The target was a ribosomal protein S18 acetylase RimI-like enzyme from Actinomycetes.

Target sequence: MISGLSLPVVVSARGADVLVRRAVPDDLHAVIRLLADDPVSAGRGDVAGDEDVDAYASALGRIVDDPSNDLVVAQDRDGAVVGTLQLTVVPGMARRGSTRLLVEAVRVASTERSSGIGSALMRWVVDGAAVELRTPLVQLTSDAARTDAHRFYLRLGFVDSHVGFKYAVTLPDSPSR

Starting minibinder sequence: SIEKRVALYNNPEAQRLTKQWFATFLKVKAARKSGDGKPDPKDVARLKRLAEQAAAIKKKVLQ

The two are predicted to dock like this:
Amino acid sequence: MISGLSLPVVVSARGADVLVRRAVPDDLHAVIRLLADDPVSAGRGDVAGDEDVDAYASALGRIVDDPSNDLVVAQDRDGAVVGTLQLTVVPGMARRGSTRLLVEAVRVASTERSSGIGSALMRWVVDGAAVELRTPLVQLTSDAARTDAHRFYLRLGFVDSHVGFKYAVTLPDSPSR
Amino acid sequence: SIEKRVALYNNPEAQRLTKQWFATFLKVKAARKSGDGKPDPKDVARLKRLAEQAAAIKKKVLQ
């Protein structure tokens, strides 16, 4: 269970201390800004902005309320939120019923591109969180256009063994009666 | 300091207030999207109280 993770933790990014912790309500605007600071998402028309605050607050609330989910933030020594990712524990029938740790929405502030925060976060995921949760597989997907991210994950030891498919579902409005 | 922030995010009452705030927020949001669009005034007041209590702990721990 994600609720059993040992958080907060302090990790090192190129010799600087970074606080890795669960997101709280005060983080909402910083998280929205991190999501918006992403040219690939903008190119798809998937733009996070302040006008969507209620939607993001509701999504964060659902994530925090789910014992299989959490949103994690990275906070620098000055208290600025400079990174985020979402963790989900996914039970599965495949691989002899093995459990996976799914990583989504990985973002690091563009001002921190060379700081090592992305590496420190992902090493904590694979060497810390996954081990503590006893999830033998850490899984993520990355947009086909994110070639720098693909190289980054490959350097960390991820393998690109699978193809991701997405289908846009049209949903009807709320119930008719 | 980072040590004080570690203490804040380990604080059990702060953790409880965070969960309660989100649960109450979801209830208010759901009420605004359905029915007559009017959340229970007690829930709106509770959001304010929970935020104030969380801020007080933050200030005390971080001083």
């Amino acid at each position: 269970m994600i609720s059993g993770l040992s958080l907060p933790v302090v990790v090192s990014a190129r010799g600087a201390d970074v606080l890795v912790r669960r997101a709280v309500p005060d983080d909402l605007h910083a998280v929205i800004r991190l999501l918006a600071d992403d040219p690939v998402s903008a190119g798809r028309g998937d733009v996070a902005g302040d006008e969507d605050v209620d939607a993001y607050a509701s999504a964060l609330g659902r994530i925090v309320d789910d014992p299989s989910n959490d949103l994690v933030v990275a906070q620098d020594r000055d208290g600025a939120v400079v990174g985020t990712l979402q963790l989900t524990v996914v039970p599965g029938m495949a691989r002899r019923g093995s459990t996976r740790l799914l990583v989504e929405a990985v973002r690091v502030a563009s001002t921190e591109r060379s700081s090592g925060i992305g590496s420190a976060l992902m090493r904590w995921v694979v060497d810390g969180a996954a081990v503590e949760l006893r999830t033998p597989l850490v899984q993520l997907t990355s947009d086909a256009a994110r070639t720098d991210a693909h190289r980054f994950y490959l350097r960390l030891g991820f393998v690109d063994s699978h193809v991701g498919f997405k289908y846009a579902v049209t949903l009807p409005d709320s119930p008719s009666r | 300091s980072i040590e004080k922030r570690v203490a804040l995010y380990n604080n059990p009452e702060a953790q409880r207030l965070t969960k309660q705030w989100f649960a109450t927020f979801l209830k208010v949001k759901a009420a605004r999207k359905s029915g007559d669009g009017k959340p229970d005034p007690k829930d709106v007041a509770r959001l304010k109280r929970l935020a104030e209590q969380a801020a007080a702990i933050k200030k005390k721990v971080l001083q």

All structures and outcomes described here were predicted by computation, and none was measured in a laboratory.

## Variant 1: Tyr9Trp, Trp21Leu, Phe25Met

Combining Tyr9Trp in helix 1 with Trp21Leu and Phe25Met in helix 2 gave a variant that scored far below the starting sequence, which remained the parent. The binder shifted to a different pose. Trp9 kept the target's Arg21 and Val24 and hydrogen bonded to Asp26, but lost Pro8 and Leu19. Leu21 gave up target Pro25, while Met25 lay against target Val10 instead of Ala57 and Ser58. The original aromatics may together have helped set the binder's orientation.

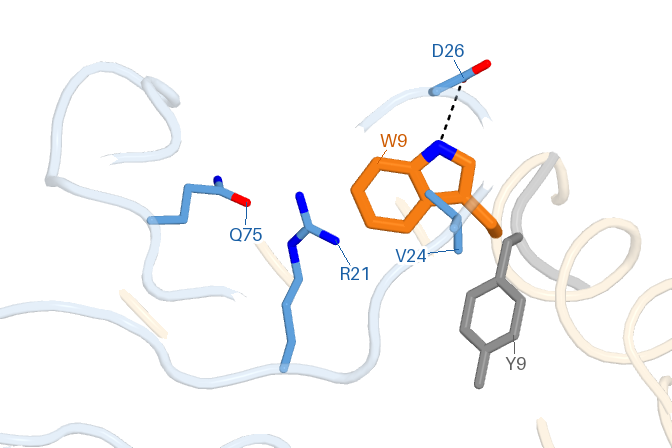
Tyr9Trp, with the old binder laid onto the new pose, showing the old side chain in gray, the new one in orange, and target Arg21, Val24, Asp26 and Gln75 in blue. Here and below, any dashes link polar atoms that lie close in one sampled model; the description keeps to bonds found in a majority of the models.

## Variant 2: Phe22Arg

Phe22Arg, in helix 2, scored far below the parent sequence. The phenylalanine had occupied a nonpolar patch formed by the target's Val24, Pro25, Leu60, Gly61 and Val64. With arginine there, the binder could not be placed reliably, probably because this surface offered little to compensate for burying a charge.

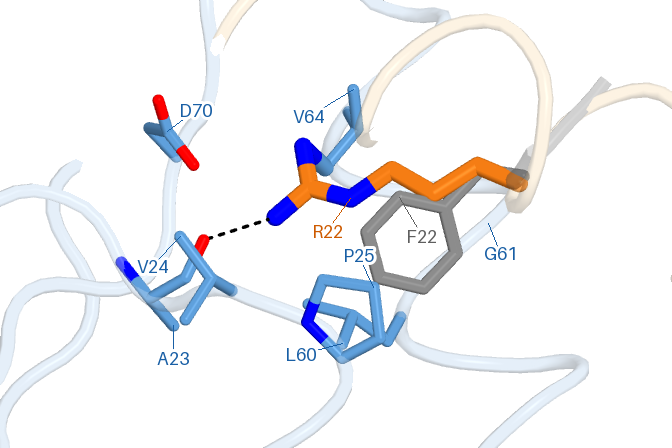
Phe22Arg beside target Val24, Pro25, Leu60, Gly61 and Val64.

## Variant 3: Phe25Leu

With Phe25Leu, the binder scored about level with the parent sequence, and the substitution was not kept. Phenylalanine had covered Ala57 and Ser58 on a target helix, whereas leucine reached only Ala57. A smaller hydrophobic side chain apparently sufficed here.

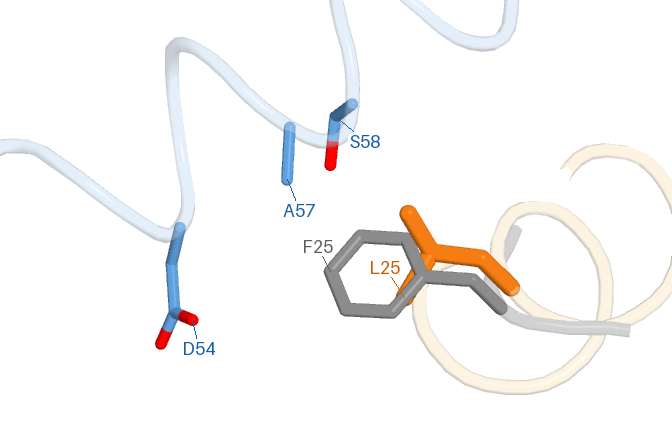
Phe25Leu near target Asp54, Ala57 and Ser58.

## Variant 4: Arg5Lys, Phe22Met, Lys58Leu

Arg5Lys, Phe22Met and Lys58Leu, one in each helix, together scored far below the parent sequence. Arg5 had hydrogen bonded to the target's Gln75 and the backbone of Asp76 and Arg77, Phe22 had covered the nonpolar patch, and Lys58 had formed a salt bridge with target Asp26. Leucine could not supply that charge pair, but without a dependable pose the loss could not be traced to one substitution.

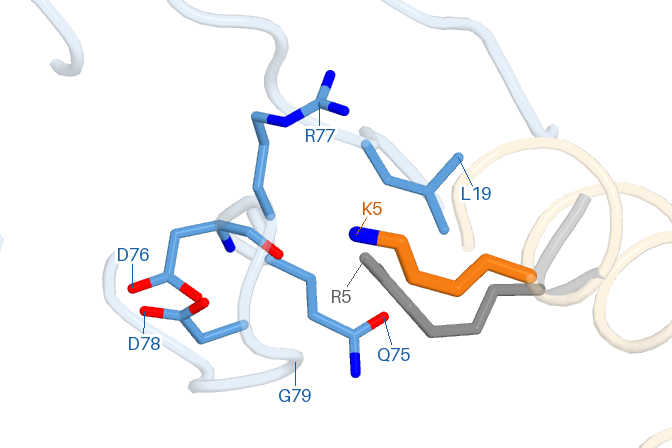
Arg5Lys, laid onto the parent's pose, with target Gln75, Asp76, Arg77 and Gly79.

## Variant 5: Ile2Val, Arg5Lys, Tyr9Met

The helix 1 substitutions Ile2Val, Arg5Lys and Tyr9Met left the binder scoring far below the parent sequence. Ile2 had rested on the target's strand residues Val10, Asp17 and Leu19, and Tyr9 on its Pro8, Leu19, Arg21 and Val24. No clear binding mode emerged. Smaller packing surfaces may have compounded the loss of arginine's branched hydrogen-bonding group.

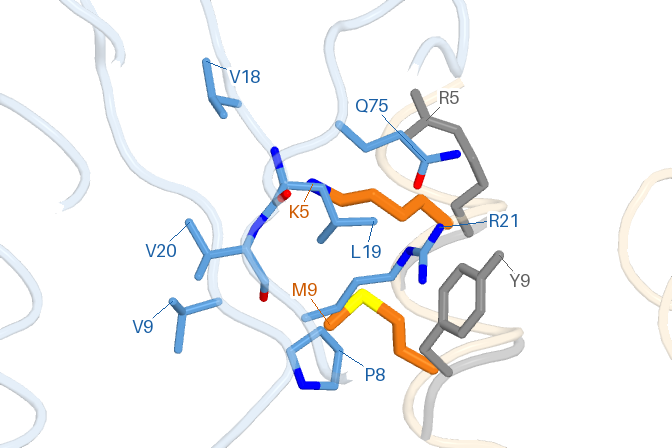
Arg5Lys and Tyr9Met, overlaid on the parent's pose, with target Pro8, Leu19, Arg21 and Gln75.

## Variant 6: Trp21Val, Phe22Met, Lys29Tyr

In helix 2, Trp21Val, Phe22Met and Lys29Tyr scored far below the parent sequence as a group. They removed the aromatic rings that had met target Pro25, along with the salt bridge from Lys29 to target Asp54. Either loss could have mattered, but the variant's placement was too uncertain to tell.

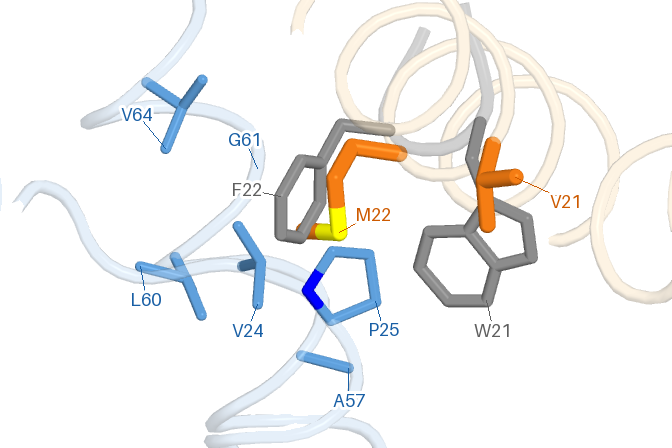
Phe22Met and Trp21Val, superposed on the parent's pose, with target Val24, Pro25, Ala57 and Leu60.

## Variant 7: Arg5Gln, Val6Pro, Phe25His

A variant carrying Arg5Gln, Val6Pro and Phe25His scored far below the parent sequence and had no well-defined pose. Val6 had only grazed the target's Pro8, Val10 and Leu19, but proline lacks a backbone amide hydrogen and may have distorted helix 1. Glutamine also shortened the side chain that had reached target Gln75, and histidine made the one facing target Ala57 more polar.

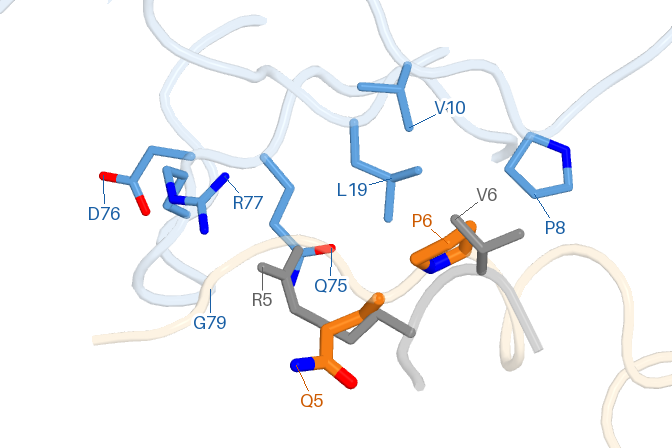
Arg5Gln and Val6Pro, laid onto the parent's pose, with target Pro8, Val10, Leu19 and Gln75.

## Variant 8: Phe22Thr

Phe22Thr scored above the parent sequence and was carried forward. Threonine kept the target's Gly61 and Val64 but no longer reached Val24, Pro25 or Leu60. Nearby, binder Leu26 exchanged target Ser58 for Asp65, binder Thr18 lost target Val24, and binder Lys29 stopped packing against target Asp54 while keeping its salt bridge. These contacts, mostly losses, did not explain the gain, though the result suggested that the patch did not require a ring.

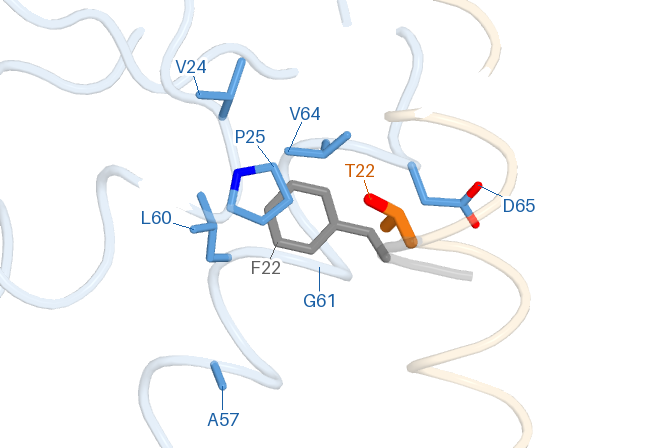
Phe22Thr with target Val24, Pro25, Gly61, Val64 and Asp65.

## Variant 9: Arg5Trp, Phe25Tyr, Arg32Tyr

Against the new parent sequence, Arg5Trp with Phe25Tyr and Arg32Tyr scored far below. Arg5 had hydrogen bonded along target Gln75 to Arg77, Phe25 had touched target Ala57, and Arg32 had merely brushed target Arg177. A rigid indole might have fitted the polar site poorly, although no trustworthy pose was available to check this.

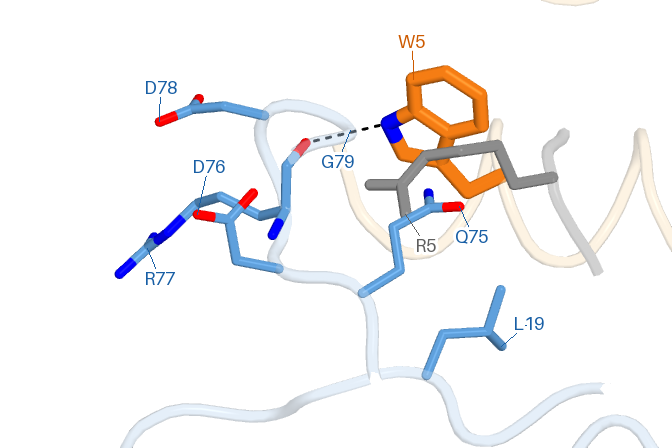
Arg5Trp beside target Leu19 and the stretch from Gln75 to Gly79.

## Variant 10: Thr22Asn, Lys29Leu, Lys33Glu

With Thr22Asn, Lys29Leu and Lys33Glu in helix 2, the binder scored far below the parent sequence, and its position became uncertain. Asparagine lacked threonine's methyl group for packing against target Gly61 and Val64, and leucine could not form the salt bridge to target Asp54. Lys33 had only skimmed target Ser176 and Arg177, so its contacts said little about the charge reversal.

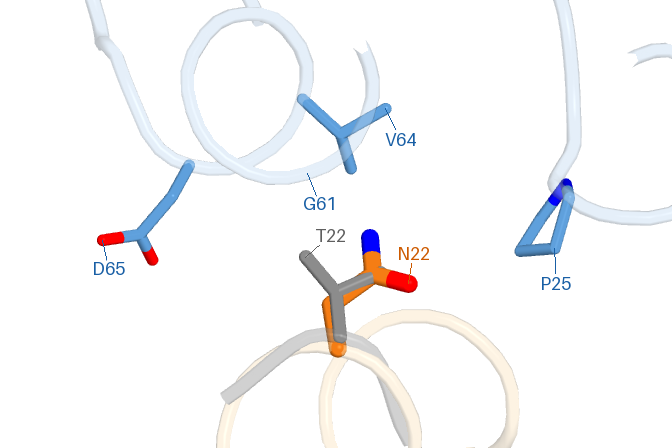
Thr22Asn, overlaid on the parent's pose, with target Pro25, Gly61, Val64 and Asp65.

## Variant 11: Tyr9His

On its own, Tyr9His scored far below the parent sequence. Tyrosine had spanned the target's Pro8, Leu19, Arg21 and Val24, and the histidine variant found no convincing placement. The smaller, more polar ring probably covered this surface poorly, pointing to Tyr9 as an anchor for helix 1.

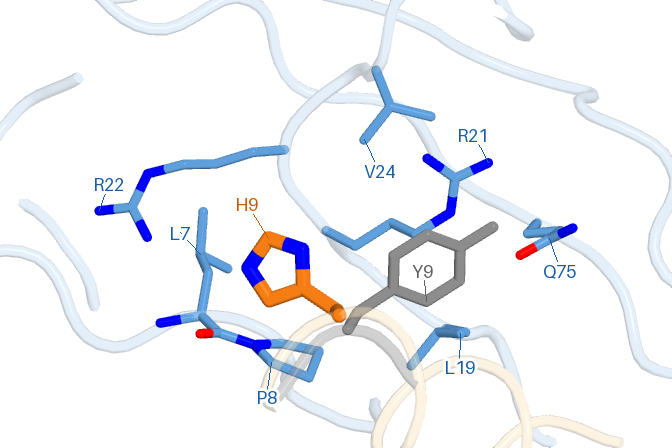
Tyr9His, superposed on the parent's pose, with target Pro8, Leu19, Arg21 and Val24.

## Variant 12: Tyr9Met, Asn10Ile, Gly37Tyr

Tyr9Met, Asn10Ile and Gly37Tyr together scored far below the parent sequence, leaving the binding mode unresolved. Asn10 had leaned on target Pro8, while Gly37 sat in a binder loop without lasting target contact. Losing the Tyr9 ring was a plausible cause given variant 11, but replacing a loop glycine could also have strained the fold.

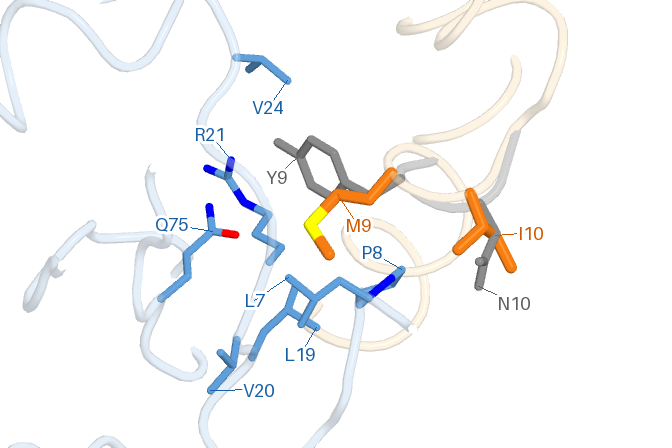
Tyr9Met and Asn10Ile, laid onto the parent's pose, with target Pro8, Leu19, Arg21 and Val24.

## Variant 13: Asn10Lys, Phe25Tyr, Lys33Arg

The combination of Asn10Lys, Phe25Tyr and Lys33Arg scored far below the parent sequence and could not be positioned with confidence. The old contacts were modest: Asn10 with target Pro8, Phe25 with target Ala57, and Lys33 faintly with the target's C terminus. They did not account for so large a drop. Phe25Tyr had also appeared in variant 9, again with other substitutions.

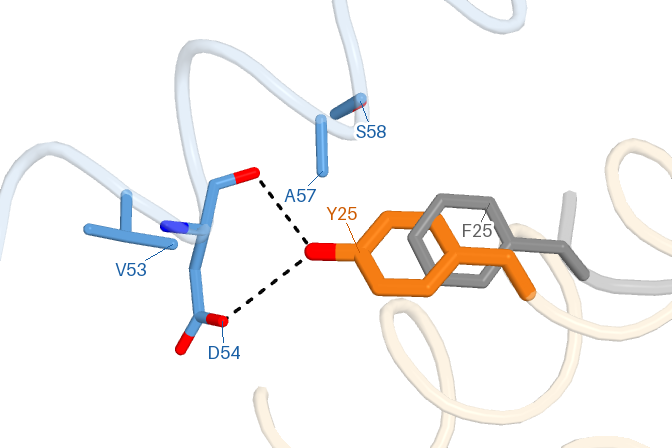
Phe25Tyr near target Val53, Asp54, Ala57 and Ser58.

## Variant 14: Leu26Phe

The single helix 2 substitution Leu26Phe scored far below the parent sequence. Leucine had fitted against Gly61, Arg62 and Asp65 on the target helix, and phenylalanine yielded no reliable pose. A glycine lets a neighboring helix approach closely, so there may have been too little room for the ring.

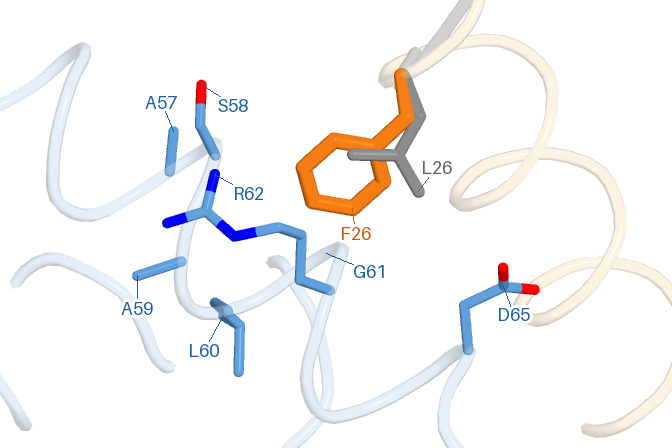
Leu26Phe, overlaid on the parent's pose, with target Ser58, Gly61, Arg62 and Asp65.

## Variant 15: Ile2Phe, Ala14Tyr, Thr22Phe

Ile2Phe, Ala14Tyr and Thr22Phe jointly scored above the parent sequence, and all were kept. Phe2 retained the target's Val10, Asp17 and Leu19 and extended to Val18 and Arg77. Tyr14 lightly touched target Val24 and Asp26, where alanine had made no steady contact, and Phe22 regained the full nonpolar patch.

Elsewhere, binder Glu3 formed a salt bridge with target Arg77, and binder Thr18 and Leu26 recovered target Val24 and Ser58, respectively. Binder Arg5 lost its hydrogen bonds to target Gln75 and Asp76. Since threonine had earlier outscored phenylalanine at position 22, the broader reach of Phe2 was an appealing explanation, but no variant isolated it.

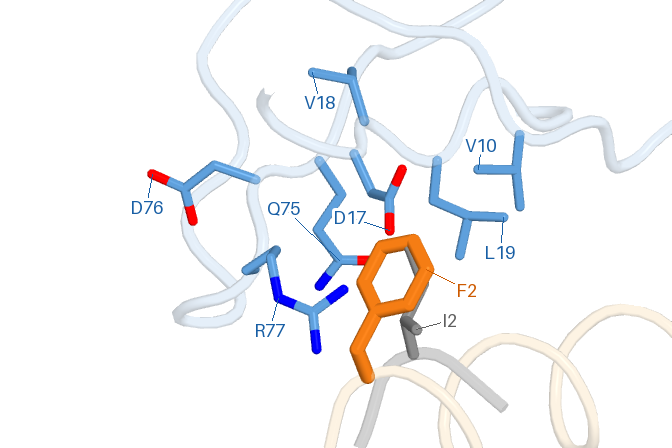
Ile2Phe with target Val10, Asp17, Val18, Leu19 and Arg77.

## Variant 16: Glu3Asp, Tyr9Trp, Trp21Tyr

Adding Glu3Asp, Tyr9Trp and Trp21Tyr produced a variant that scored far below the updated parent sequence, with no settled pose. Each substitution preserved chemical class but altered size. Aspartate may have fallen short of target Arg77, tryptophan may have crowded the site by target Leu19 and Arg21, and tyrosine offered less surface to target Pro25.

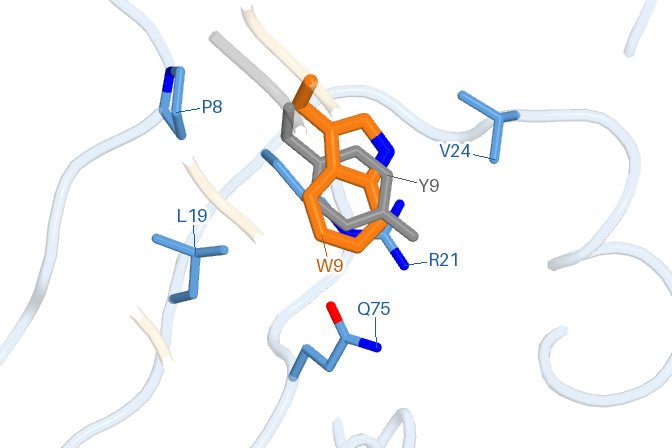
Tyr9Trp among target Pro8, Leu19, Arg21, Val24 and Gln75.

## Variant 17: Arg5Leu, Lys29Asp, Val61Ala

With Arg5Leu, Lys29Asp and Val61Ala, the binder scored above the parent sequence and replaced it. Leu5 lay against target Gln75, giving up arginine's contact with target Gly79 and its hydrogen bond to the Arg77 backbone. Asp29 traded the salt bridge with target Asp54 for a hydrogen bond to Ser58. Binder position 61, in helix 3, made no persistent target contact before or after.

Binder Phe2 and Phe25 gained target Asp76 and Asp54, respectively, while binder Glu3, Tyr9 and Leu26 lost their respective contacts with target Arg77, Leu19 and Asp65. The new packing may have outweighed the lost interactions, though no single substitution could be credited.

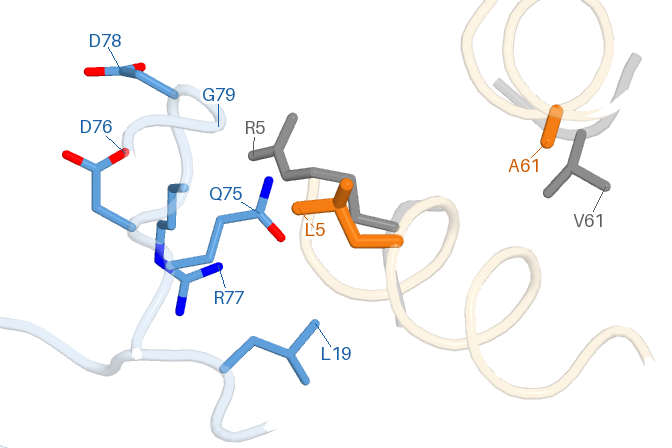
Arg5Leu and Val61Ala, with target Leu19, Gln75, Asp76, Arg77 and Gly79 drawn.

## Variant 18: Leu5Lys, Tyr9Asp, Asn10Ile

Leu5Lys, Tyr9Asp and Asn10Ile, all in helix 1, scored far below the parent sequence. Lys5 and Ile10 preserved the contacts with target Gln75 and Pro8, and binder Val6 gained target Leu19. Asp9 touched the target's Pro8 and Arg21 but lost tyrosine's hydrogen bond to Arg21 and its packing against Val24. That loss was the likeliest cause, consistent with the other replacements of Tyr9.

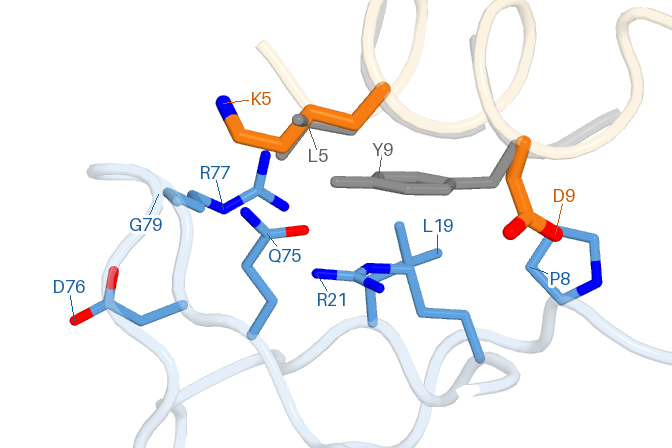
Tyr9Asp and Leu5Lys with target Pro8, Leu19, Arg21 and Gln75.

## The final design

Variant 17 was the best overall and scored far above the start. It carried Ile2Phe, Arg5Leu, Ala14Tyr, Lys29Asp and Val61Ala, with position 22 back at phenylalanine, and its interface was predicted with confidence.

Final sequence: SFEKLVALYNNPEYQRLTKQWFATFLKVDAARKSGDGKPDPKDVARLKRLAEQAAAIKKKALQ

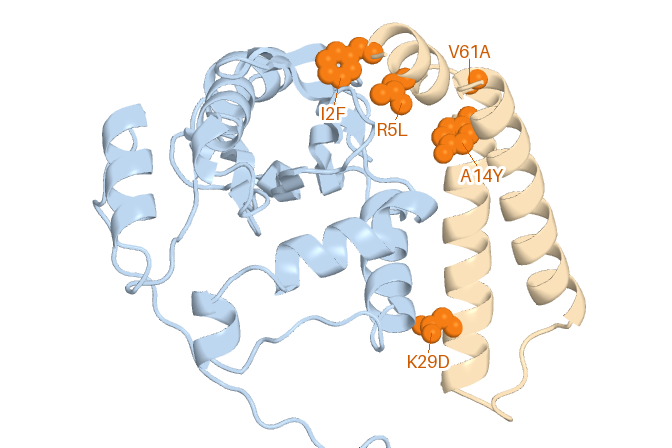
The whole final complex, with the target in pale blue, the binder in pale orange, and side chains that differ from the start as orange spheres.

## What the predictions favored

On helix 1, the predictions favored tyrosine at position 9, against the target's Arg21 and Val24. Every variant that replaced it scored far below its parent, although only histidine was tested alone. The best design also had Phe2 spread across the target's strands around Val10 and Leu19, Leu5 against target Gln75, and Asn10 against target Pro8. Support for Phe2 and Leu5 came only from combined substitutions.

On helix 2, they favored uncharged packing around the target's Val24 and Pro25 and along its helix from Ala57 to Val64, supplied by binder Thr18, Trp21, Phe22, Phe25 and Leu26. Position 22 accepted phenylalanine or threonine, and position 25 phenylalanine or leucine. Among the polar contacts, binder Lys58 kept its salt bridge to target Asp26, while position 29 could use an aspartate directed at target Ser58 in place of a lysine paired with Asp54.

The predictions argued most clearly against replacing Tyr9, putting arginine at position 22 and enlarging Leu26 to phenylalanine. Proline in helix 1, smaller residues at position 21, methionine or asparagine at position 22 and tyrosine at position 25 were also disfavored, but only in combinations that left their individual effects uncertain.